# Side-chain replacements in a minibinder against a DinB superfamily protein

The target is a DinB superfamily protein from Actinomycetes.

Target sequence: MADLFELRMGLYGAEAATEELTDKARSLLDEHSRRAPIVRAWALSSIPGDQPTEPGSEEELTVSELYEELPEQWRLEHPGAEPGDRRVIELRIGVYGDGLRELLDELSRLACPEPEHSSACPVPWSTNFTLPFDDHYRAYLEAHYGHLRRIMDT

Starting binder: GKPLTYKEALEEMEEALKEGLLNQETLHDIVKRAAIENKDLYEFFSRHKGINVEEKFEYLKKEYEKQQ

The two are predicted to dock like this:
């Protein structure tokens, strides 16, 4: 049954590498939206690491702080290397549709094609998701992505 | 709030998972509170290569069980 959900993907990488992964994620979503029973509509945004995770939150936790393990993972896997222009970003992908687990797995393979991680990861990443589990999460998803349902009414 | 033991952190993560509330934000909060007194938990969390939060929880649980 189609419903709203959001995928989130933290990335730590150079601007060019994160832009490439973002473009690949858009292409993946386009491909899935052409297969009508899985993704009916989607929206992707990128949140810079210096932005709050929740606008207006009193805690003011930034995206970089939220994903602080990613730079640490990179440092441990690349001893002695300088980070250059690497920064944390978070991709937020709202979906109206189905197939959360398949889409999550495919997003993960974009960042790292080898699920066993036998080699160093050039762009550390972490995924998570939000489902409408209760009224709070339902309200969040409807506020941010409810418009995606209306695309299907045309 | 109050620092967590490694076991208490796993209990909070498991409870959050059962309620559908385990996401990056809740995981980060639990890990930070546990890391105050449990550097090994923080090291495991940082070294686990980029997978979803549910798999991070399972990894941390496995490492805890190895220590028992």
């Amino acid at each position: 049954m189609a419903d709203l959900f959001e995928l989130r993907m933290g990335l730590y990488g150079a601007e060019a590498a994160t832009e490439e992964l973002t473009d690949k994620a858009r292409s993946l979503l386009d491909e899935h939206s052409r297969r009508a029973p899985i993704v009916r509509a989607w929206a992707l945004s990128s949140i810079p690491g210096d932005q709050p995770t929740e606008p207006g939150s009193e805690e003011e936790l930034t995206v970089s702080e939220l994903y602080e393990e990613l730079p640490e993972q990179w440092r441990l896997e690349h001893p002695g290397a300088e980070p250059g222009d690497r920064r944390v970003i978070e991709l937020r992908i709202g979906v109206y549709g189905d197939g959360l687990r398949e889409l999550l797995d495919e997003l993960s393979r974009l960042a790292c094609p080898e699920p066993e991680h036998s080699s160093a990861c050039p762009v550390p990443w972490s995924t998570n998701f939000t489902l409408p589990f209760d009224d709070h999460y339902r309200a969040y998803l409807e506020a941010h992505y409810g418009h995606l349902r209306r695309i299907m009414d045309t | 709030g109050k620092p967590l033991t490694y076991k208490e952190a796993l209990e909070e993560m498991e409870e959050a998972l059962k309620e559908g509330l385990l996401n990056q934000e809740t995981l980060h909060d639990i890990v930070k509170r546990a890391a105050i007194e449990n550097k090994d938990l923080y090291e495991f969390f940082s070294r686990h290569k980029g997978i979803n939060v549910e798999e991070k929880f399972e990894y941390l649980k496995k490492e805890y069980e190895k220590q028992q």

All structures and binding changes described here are computational predictions, not experimental observations.

## Arginine in place of Ile51

The binder's Ile51, in a loop, hydrogen-bonds through its backbone to target Ser126. With arginine here, the predicted effect is positive, and this design becomes the baseline. Arg51 keeps that bond and adds a backbone-to-backbone bond with target Thr127, so the benefit may lie in how the loop sits.

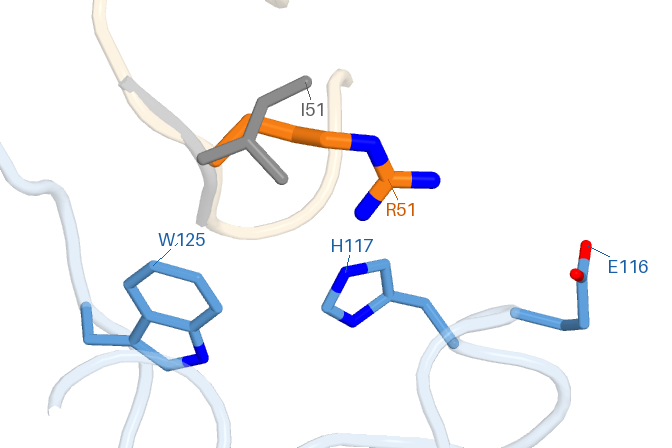
Arginine in place of Ile51 near target Glu116, His117 and Trp125, with the old side chain gray, the new one orange and target residues blue. Throughout, dashed lines are the polar contacts of just the one model drawn; the text counts only contacts that most of the models share.

## Arginine in place of Gln24, serine in place of Asn52

Gln24, in binder helix 2, lies against target Leu66 and Tyr67 and hydrogen-bonds to the Leu66 backbone, Glu69 and Ser126, while its own backbone bonds to Asn128. The binder's loop residue Asn52 only grazes target Thr127. Together the replacements bring a large predicted loss. The model cannot place the binder reliably, and neither change can be blamed alone.

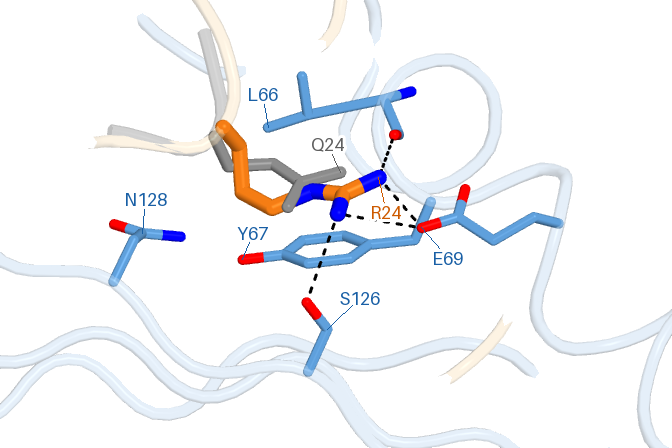
Arginine in place of Gln24, with target Leu66, Tyr67, Glu69, Ser126 and Asn128.

## Phenylalanine in place of His28

His28, also in helix 2, rests on target Leu61 and Leu66 and hydrogen-bonds to the Glu65 backbone. The phenylalanine design is far less likely to bind, by the model. No dependable pose emerges, possibly because the new ring cannot make that hydrogen bond.

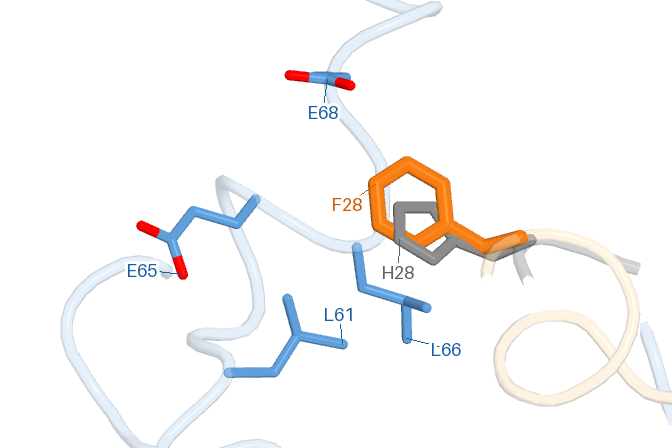
Phenylalanine in place of His28, with target Leu61, Glu65, Leu66 and Glu68.

## Methionine in place of Gln24

This replacement alters only Gln24, whose amide links target Leu66, Glu69 and Ser126. It is expected to reduce affinity sharply. The binder's placement becomes uncertain; methionine has similar reach, so the missing amide is the likely cause.

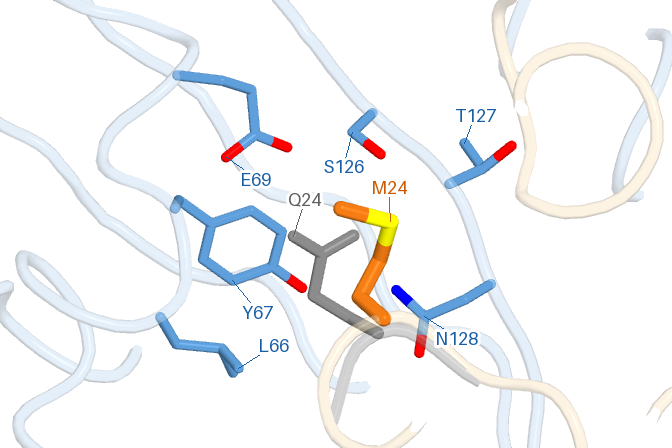
Methionine in place of Gln24, laid onto the earlier design's pose, with target Leu66, Tyr67, Glu69 and Ser126.

## Aspartate in place of Glu54, glycine in place of Lys56

In binder helix 4, Glu54 forms a salt bridge with target Arg101, while Lys56 pairs with target Glu69 and hydrogen-bonds to Ser126. The combination is predicted to be severely damaging. There is no trustworthy complex to inspect. Aspartate's shorter reach, the lost lysine charge or a helix loosened by glycine could each contribute.

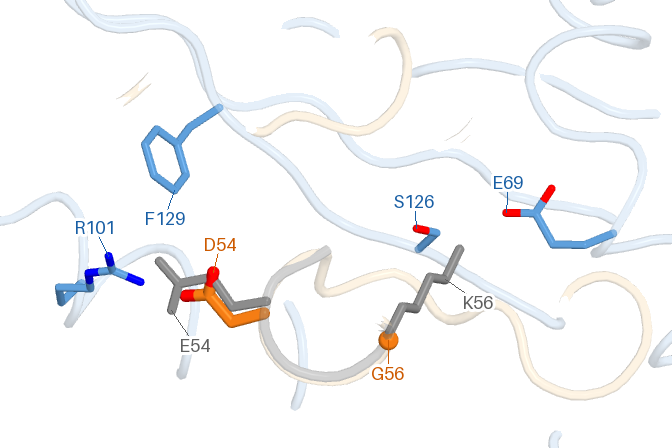
Aspartate and glycine in place of Glu54 and Lys56, laid onto the earlier design's pose, with target Glu69, Arg101, Ser126 and Phe129.

## Arginine in place of His28, aspartate in place of Asn52

The binder's His28 meets target Leu61, Leu66 and the Glu65 backbone, and its Asn52 brushes target Thr127. The predicted effect of replacing both is negative. Yet new salt bridges join binder Arg28, Asp52 and Lys49 to target Glu68, Arg101 and Glu77, respectively. Arg28 keeps the Glu65 bond but leaves Leu61, which may matter, though the two replacements cannot be separated.

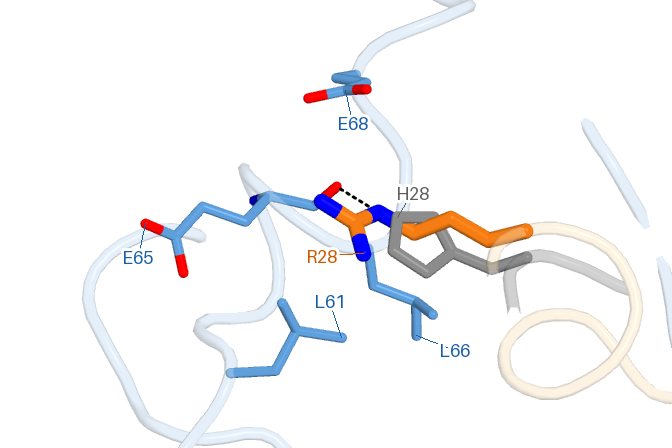
Arginine in place of His28, with target Leu61, Glu65, Leu66 and Glu68.

## Leucine in place of Val53

Val53, in binder helix 4, shares a backbone-to-backbone hydrogen bond with target Thr127. Leucine gives a predicted loss. It contacts target Asn128, but the Thr127 bond is gone, suggesting that the larger side chain displaces the main chain.

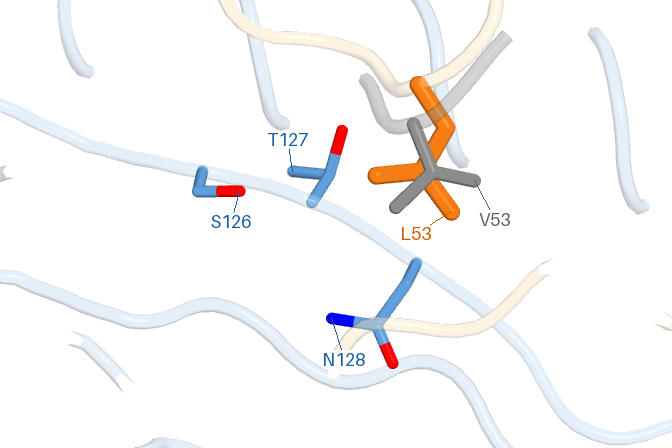
Leucine in place of Val53, with target Ser126, Thr127 and Asn128.

## Lysine in place of Gln24

Lysine puts a positive charge where Gln24 bonds to target Leu66, Glu69, Ser126 and Asn128. By the model, this design is less likely to bind. Lys24 lies along target Leu66, Tyr67 and Asn128 and pairs with Glu69, while binder Lys56 loses its bonds to Glu69 and Ser126. The two lysines may compete, and one salt bridge seems a poor substitute for glutamine's network.

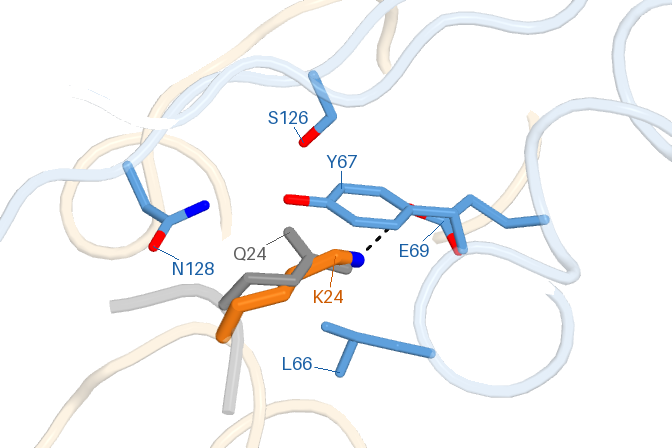
Lysine in place of Gln24, with target Leu66, Tyr67, Glu69, Ser126 and Asn128.

## Tyrosine in place of His48

The binder's loop residue His48 scarcely reaches target Gln73. Tyrosine leaves predicted binding about the same and is not kept. Its contact is equally marginal, and a new salt bridge from binder Lys49 to target Glu77 brings no evident benefit.

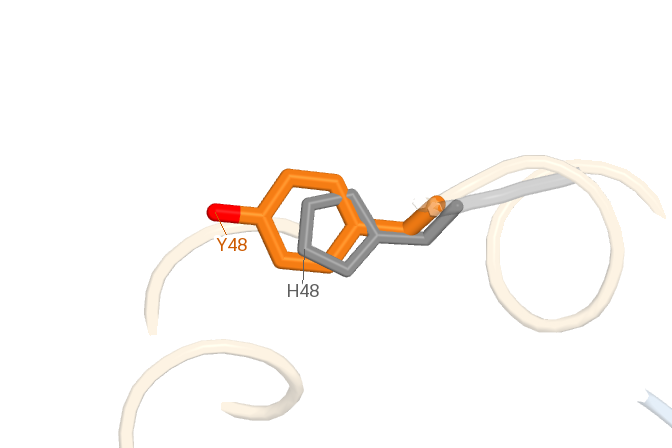
Tyrosine in place of His48, with no target residue close enough to draw.

## Methionine in place of Leu21, tryptophan in place of Gln24

Leu21, in a binder loop, leans on target Phe133 and Tyr137, while Gln24 holds its network around target Leu66 and Glu69. The predicted effect is strongly negative. The model finds no convincing arrangement. Tryptophan's bulk and lack of an amide are plausible causes, although Met21 may contribute.

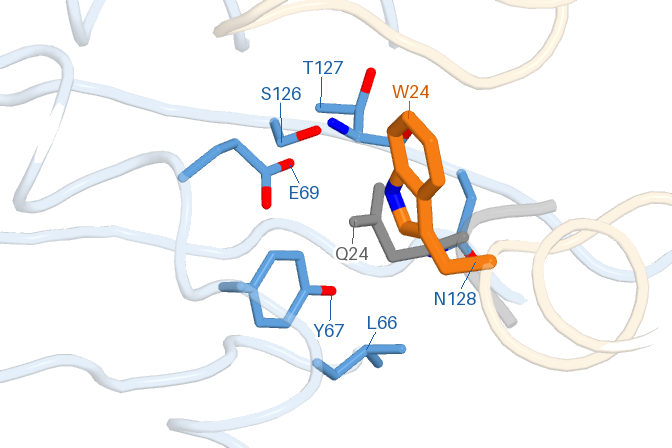
Tryptophan in place of Gln24, with target Leu66, Tyr67, Glu69 and Ser126.

## Valine in place of Ser46

Ser46, in binder helix 3, sits against target Glu72. Valine is expected to enhance affinity, and it joins Arg51 in the baseline. The Glu72 contact remains, the backbones of binder Val46 and His48 now bond to target Gln73, and binder Lys49 pairs with target Glu77. Valine may seat the helix and the following loop more favorably.

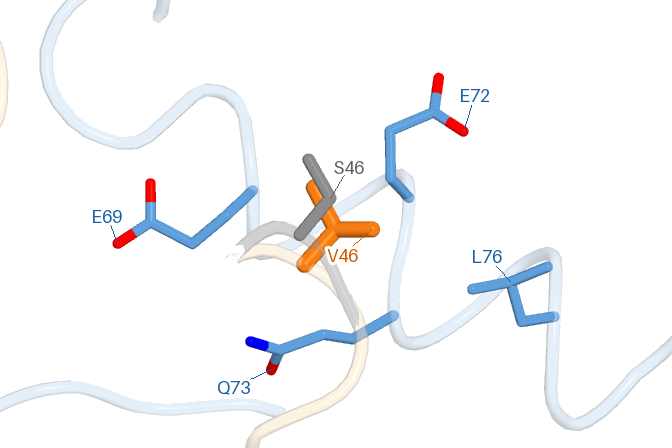
Valine in place of Ser46, with target Glu69, Glu72, Gln73 and Leu76.

## Lysine in place of Leu21

In this baseline, binder Leu21 touches target Tyr137. Lysine is predicted to be tolerated, with no clear gain, so leucine stays. Lys21 preserves that contact and adds a salt bridge to target Asp134, perhaps too exposed to solvent to help.

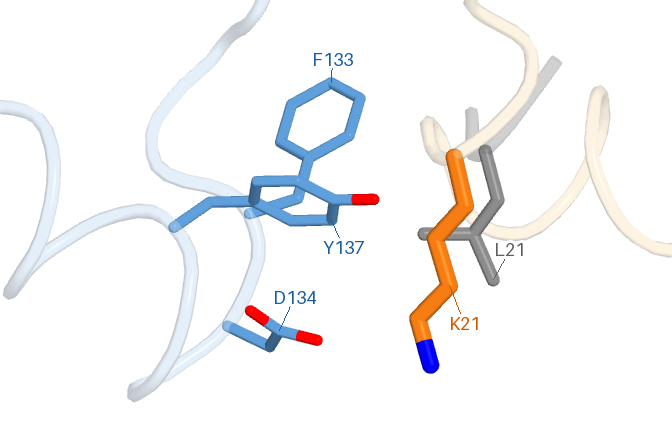
Lysine in place of Leu21, with target Phe133, Asp134 and Tyr137.

## Threonine in place of Val46

Threonine swaps a hydroxyl for one methyl of Val46, which contacts target Glu72 and bonds through its backbone to Gln73. The result is a predicted loss. Thr46 keeps both interactions and adds target Glu69, and binder Glu54 reaches target Phe129. However, binder Gly50 and Arg51 lose backbone bonds to target His117 and Ser126, respectively. Since serine also trails valine, a nonpolar group may suit this spot better.

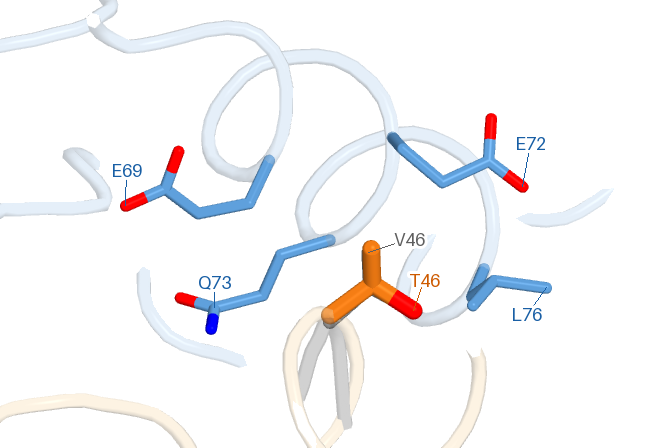
Threonine in place of Val46, with target Glu69, Glu72, Gln73 and Leu76.

## Tyrosine in place of Phe45, alanine in place of His48

Phe45, in binder helix 3, lies against target Glu69, and the backbone of binder His48 bonds to target Gln73. The pair is predicted to be advantageous, and both replacements enter the baseline.

Tyr45 keeps the packing and adds a hydrogen bond to Glu69, whereas Ala48 only skims Gln73. Binder His28, Lys49 and Asn52 gain contacts with target Glu68, Gln73 and Leu104, respectively. Binder Arg51 loses its bond to target Ser126, which therefore seems dispensable. The tyrosine hydroxyl is an attractive explanation, but no design isolates it.

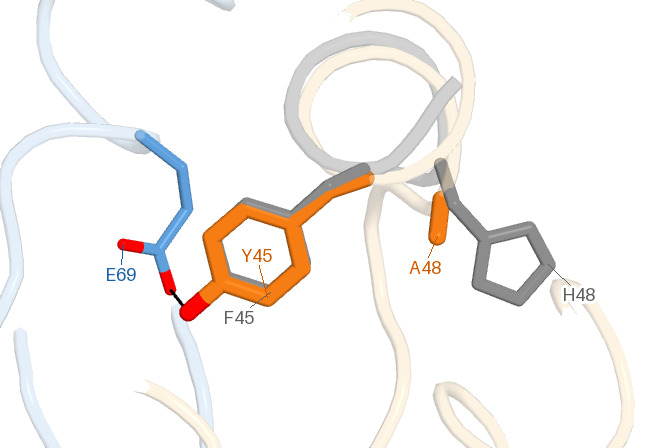
Tyrosine and alanine in place of Phe45 and His48, with target Glu69.

## Alanine in place of Val46, proline in place of Val53

Binder Val46 engages target Glu72 and Gln73, while Val53 bonds to the target's Thr127 backbone and touches Asn128. Replacing both produces a large predicted loss. The Gln73 and Thr127 bonds disappear, and binder His28 lets go of target Glu68. Binder Leu21 shifts from target Tyr137 to Phe133, and binder Arg47 meets target Leu76. Proline, lacking a backbone NH, may disrupt the Thr127 pairing, but alanine's smaller size could also count.

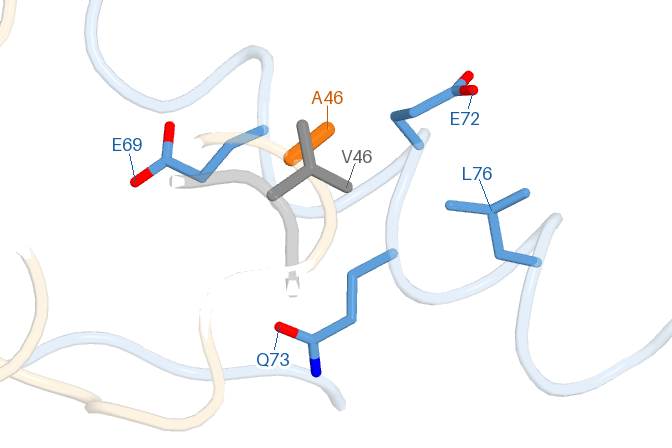
Alanine in place of Val46, with target Glu69, Glu72, Gln73 and Leu76.

## Serine in place of Ala48

Binder Ala48 makes only glancing contact with target Gln73. The predicted effect of serine is neutral, and alanine stays. Ser48 is just as peripheral, and binder Asn52 loses its contact with target Leu104 at no apparent cost.

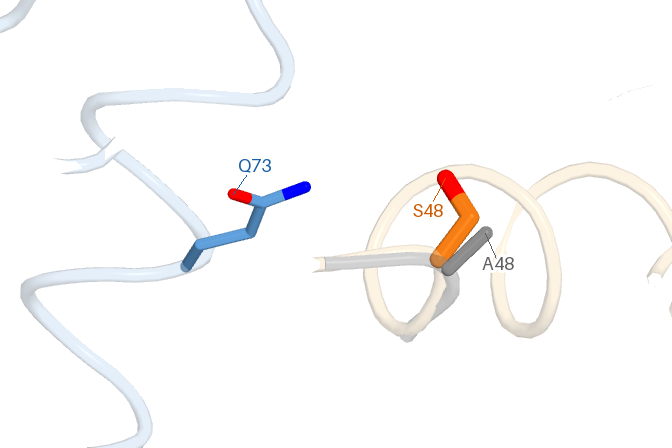
Serine in place of Ala48, with target Gln73.

## Alanine in place of Glu25

Glu25, in binder helix 2, hydrogen-bonds to target Thr53 and touches Leu66, but lies near the target's like-charged Glu54. Expected affinity hardly moves with alanine, and the baseline stands. Ala25 retains only a faint Leu66 contact, so relief of repulsion may offset the lost interactions.

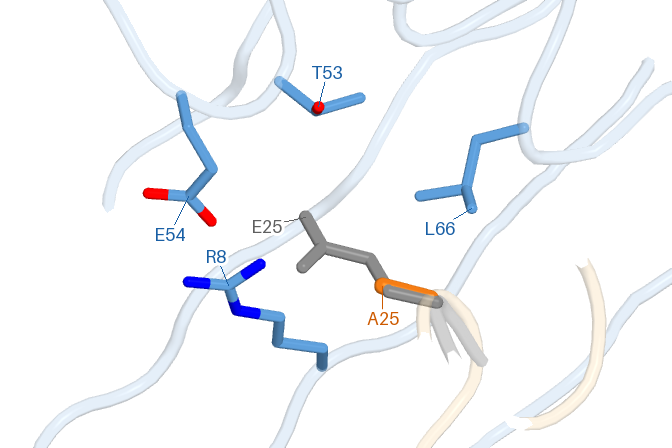
Alanine in place of Glu25, with target Arg8, Thr53, Glu54 and Leu66.

## Asparagine in place of Gln24

Asparagine has the same amide as Gln24, which bonds to target Leu66, Glu69 and Ser126, on a chain one methylene shorter. The design is much less likely to bind, by the model. Asn24 touches target Leu66 and Asn128 but hydrogen-bonds only to Tyr67. Binder His28 and Tyr42 lose interactions with target Glu68, and binder Tyr45 loses its Glu69 bond. The amide apparently needs glutamine's reach.

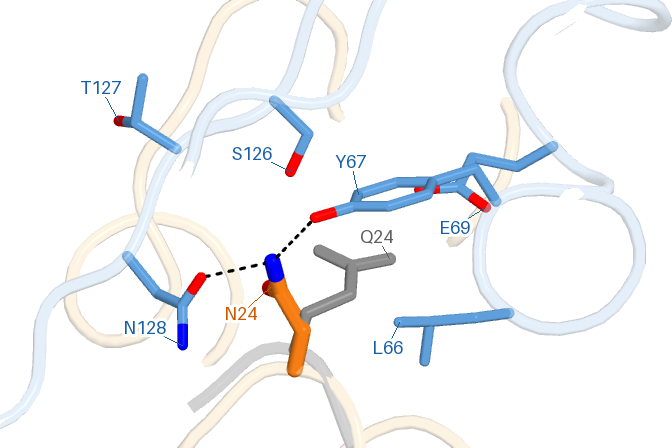
Asparagine in place of Gln24, with target Leu66, Tyr67, Glu69, Ser126 and Asn128.

## What the target wants from a binder

The best design carries Tyr45, Val46, Ala48 and Arg51. By the model it is far more likely to bind than the start, and its interface is predicted with confidence.

Its sequence: GKPLTYKEALEEMEEALKEGLLNQETLHDIVKRAAIENKDLYEFYVRAKGRNVEEKFEYLKKEYEKQQ

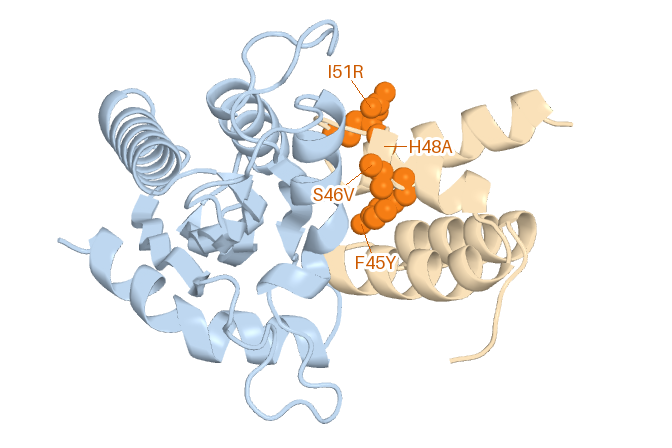
The whole final complex, with the target pale blue, the binder pale orange and side chains that differ from the start as orange spheres.

The predictions most clearly favor glutamine at binder position 24, linking target Leu66, Glu69 and Ser126. They also favor histidine at 28, combining packing with a hydrogen bond, and nonpolar valine at 46 beside target Glu72. Valine at 53 preserves the backbone pairing with target Thr127. Arginine is preferred to isoleucine at 51, although the final contacts do not explain why.

The favored design meets the target's acidic residues with positive charges and hydrogen-bond donors: binder Lys32 and Tyr42 at target Glu68, Tyr45 and Lys56 at target Glu69, and Lys49 at target Glu77. Binder Glu54 complements target Arg101. These pairings rest on modelled contacts, as none of these binder residues is replaced alone.

Binder positions 21, 25 and 48 look permissive. The predictions argue against replacing Gln24, and against phenylalanine at 28, a hydroxyl side chain at 46, leucine and probably proline at 53, or trimming 54 and 56 together. They favor keeping well-placed hydrogen bonds and packing over trading them for new salt bridges.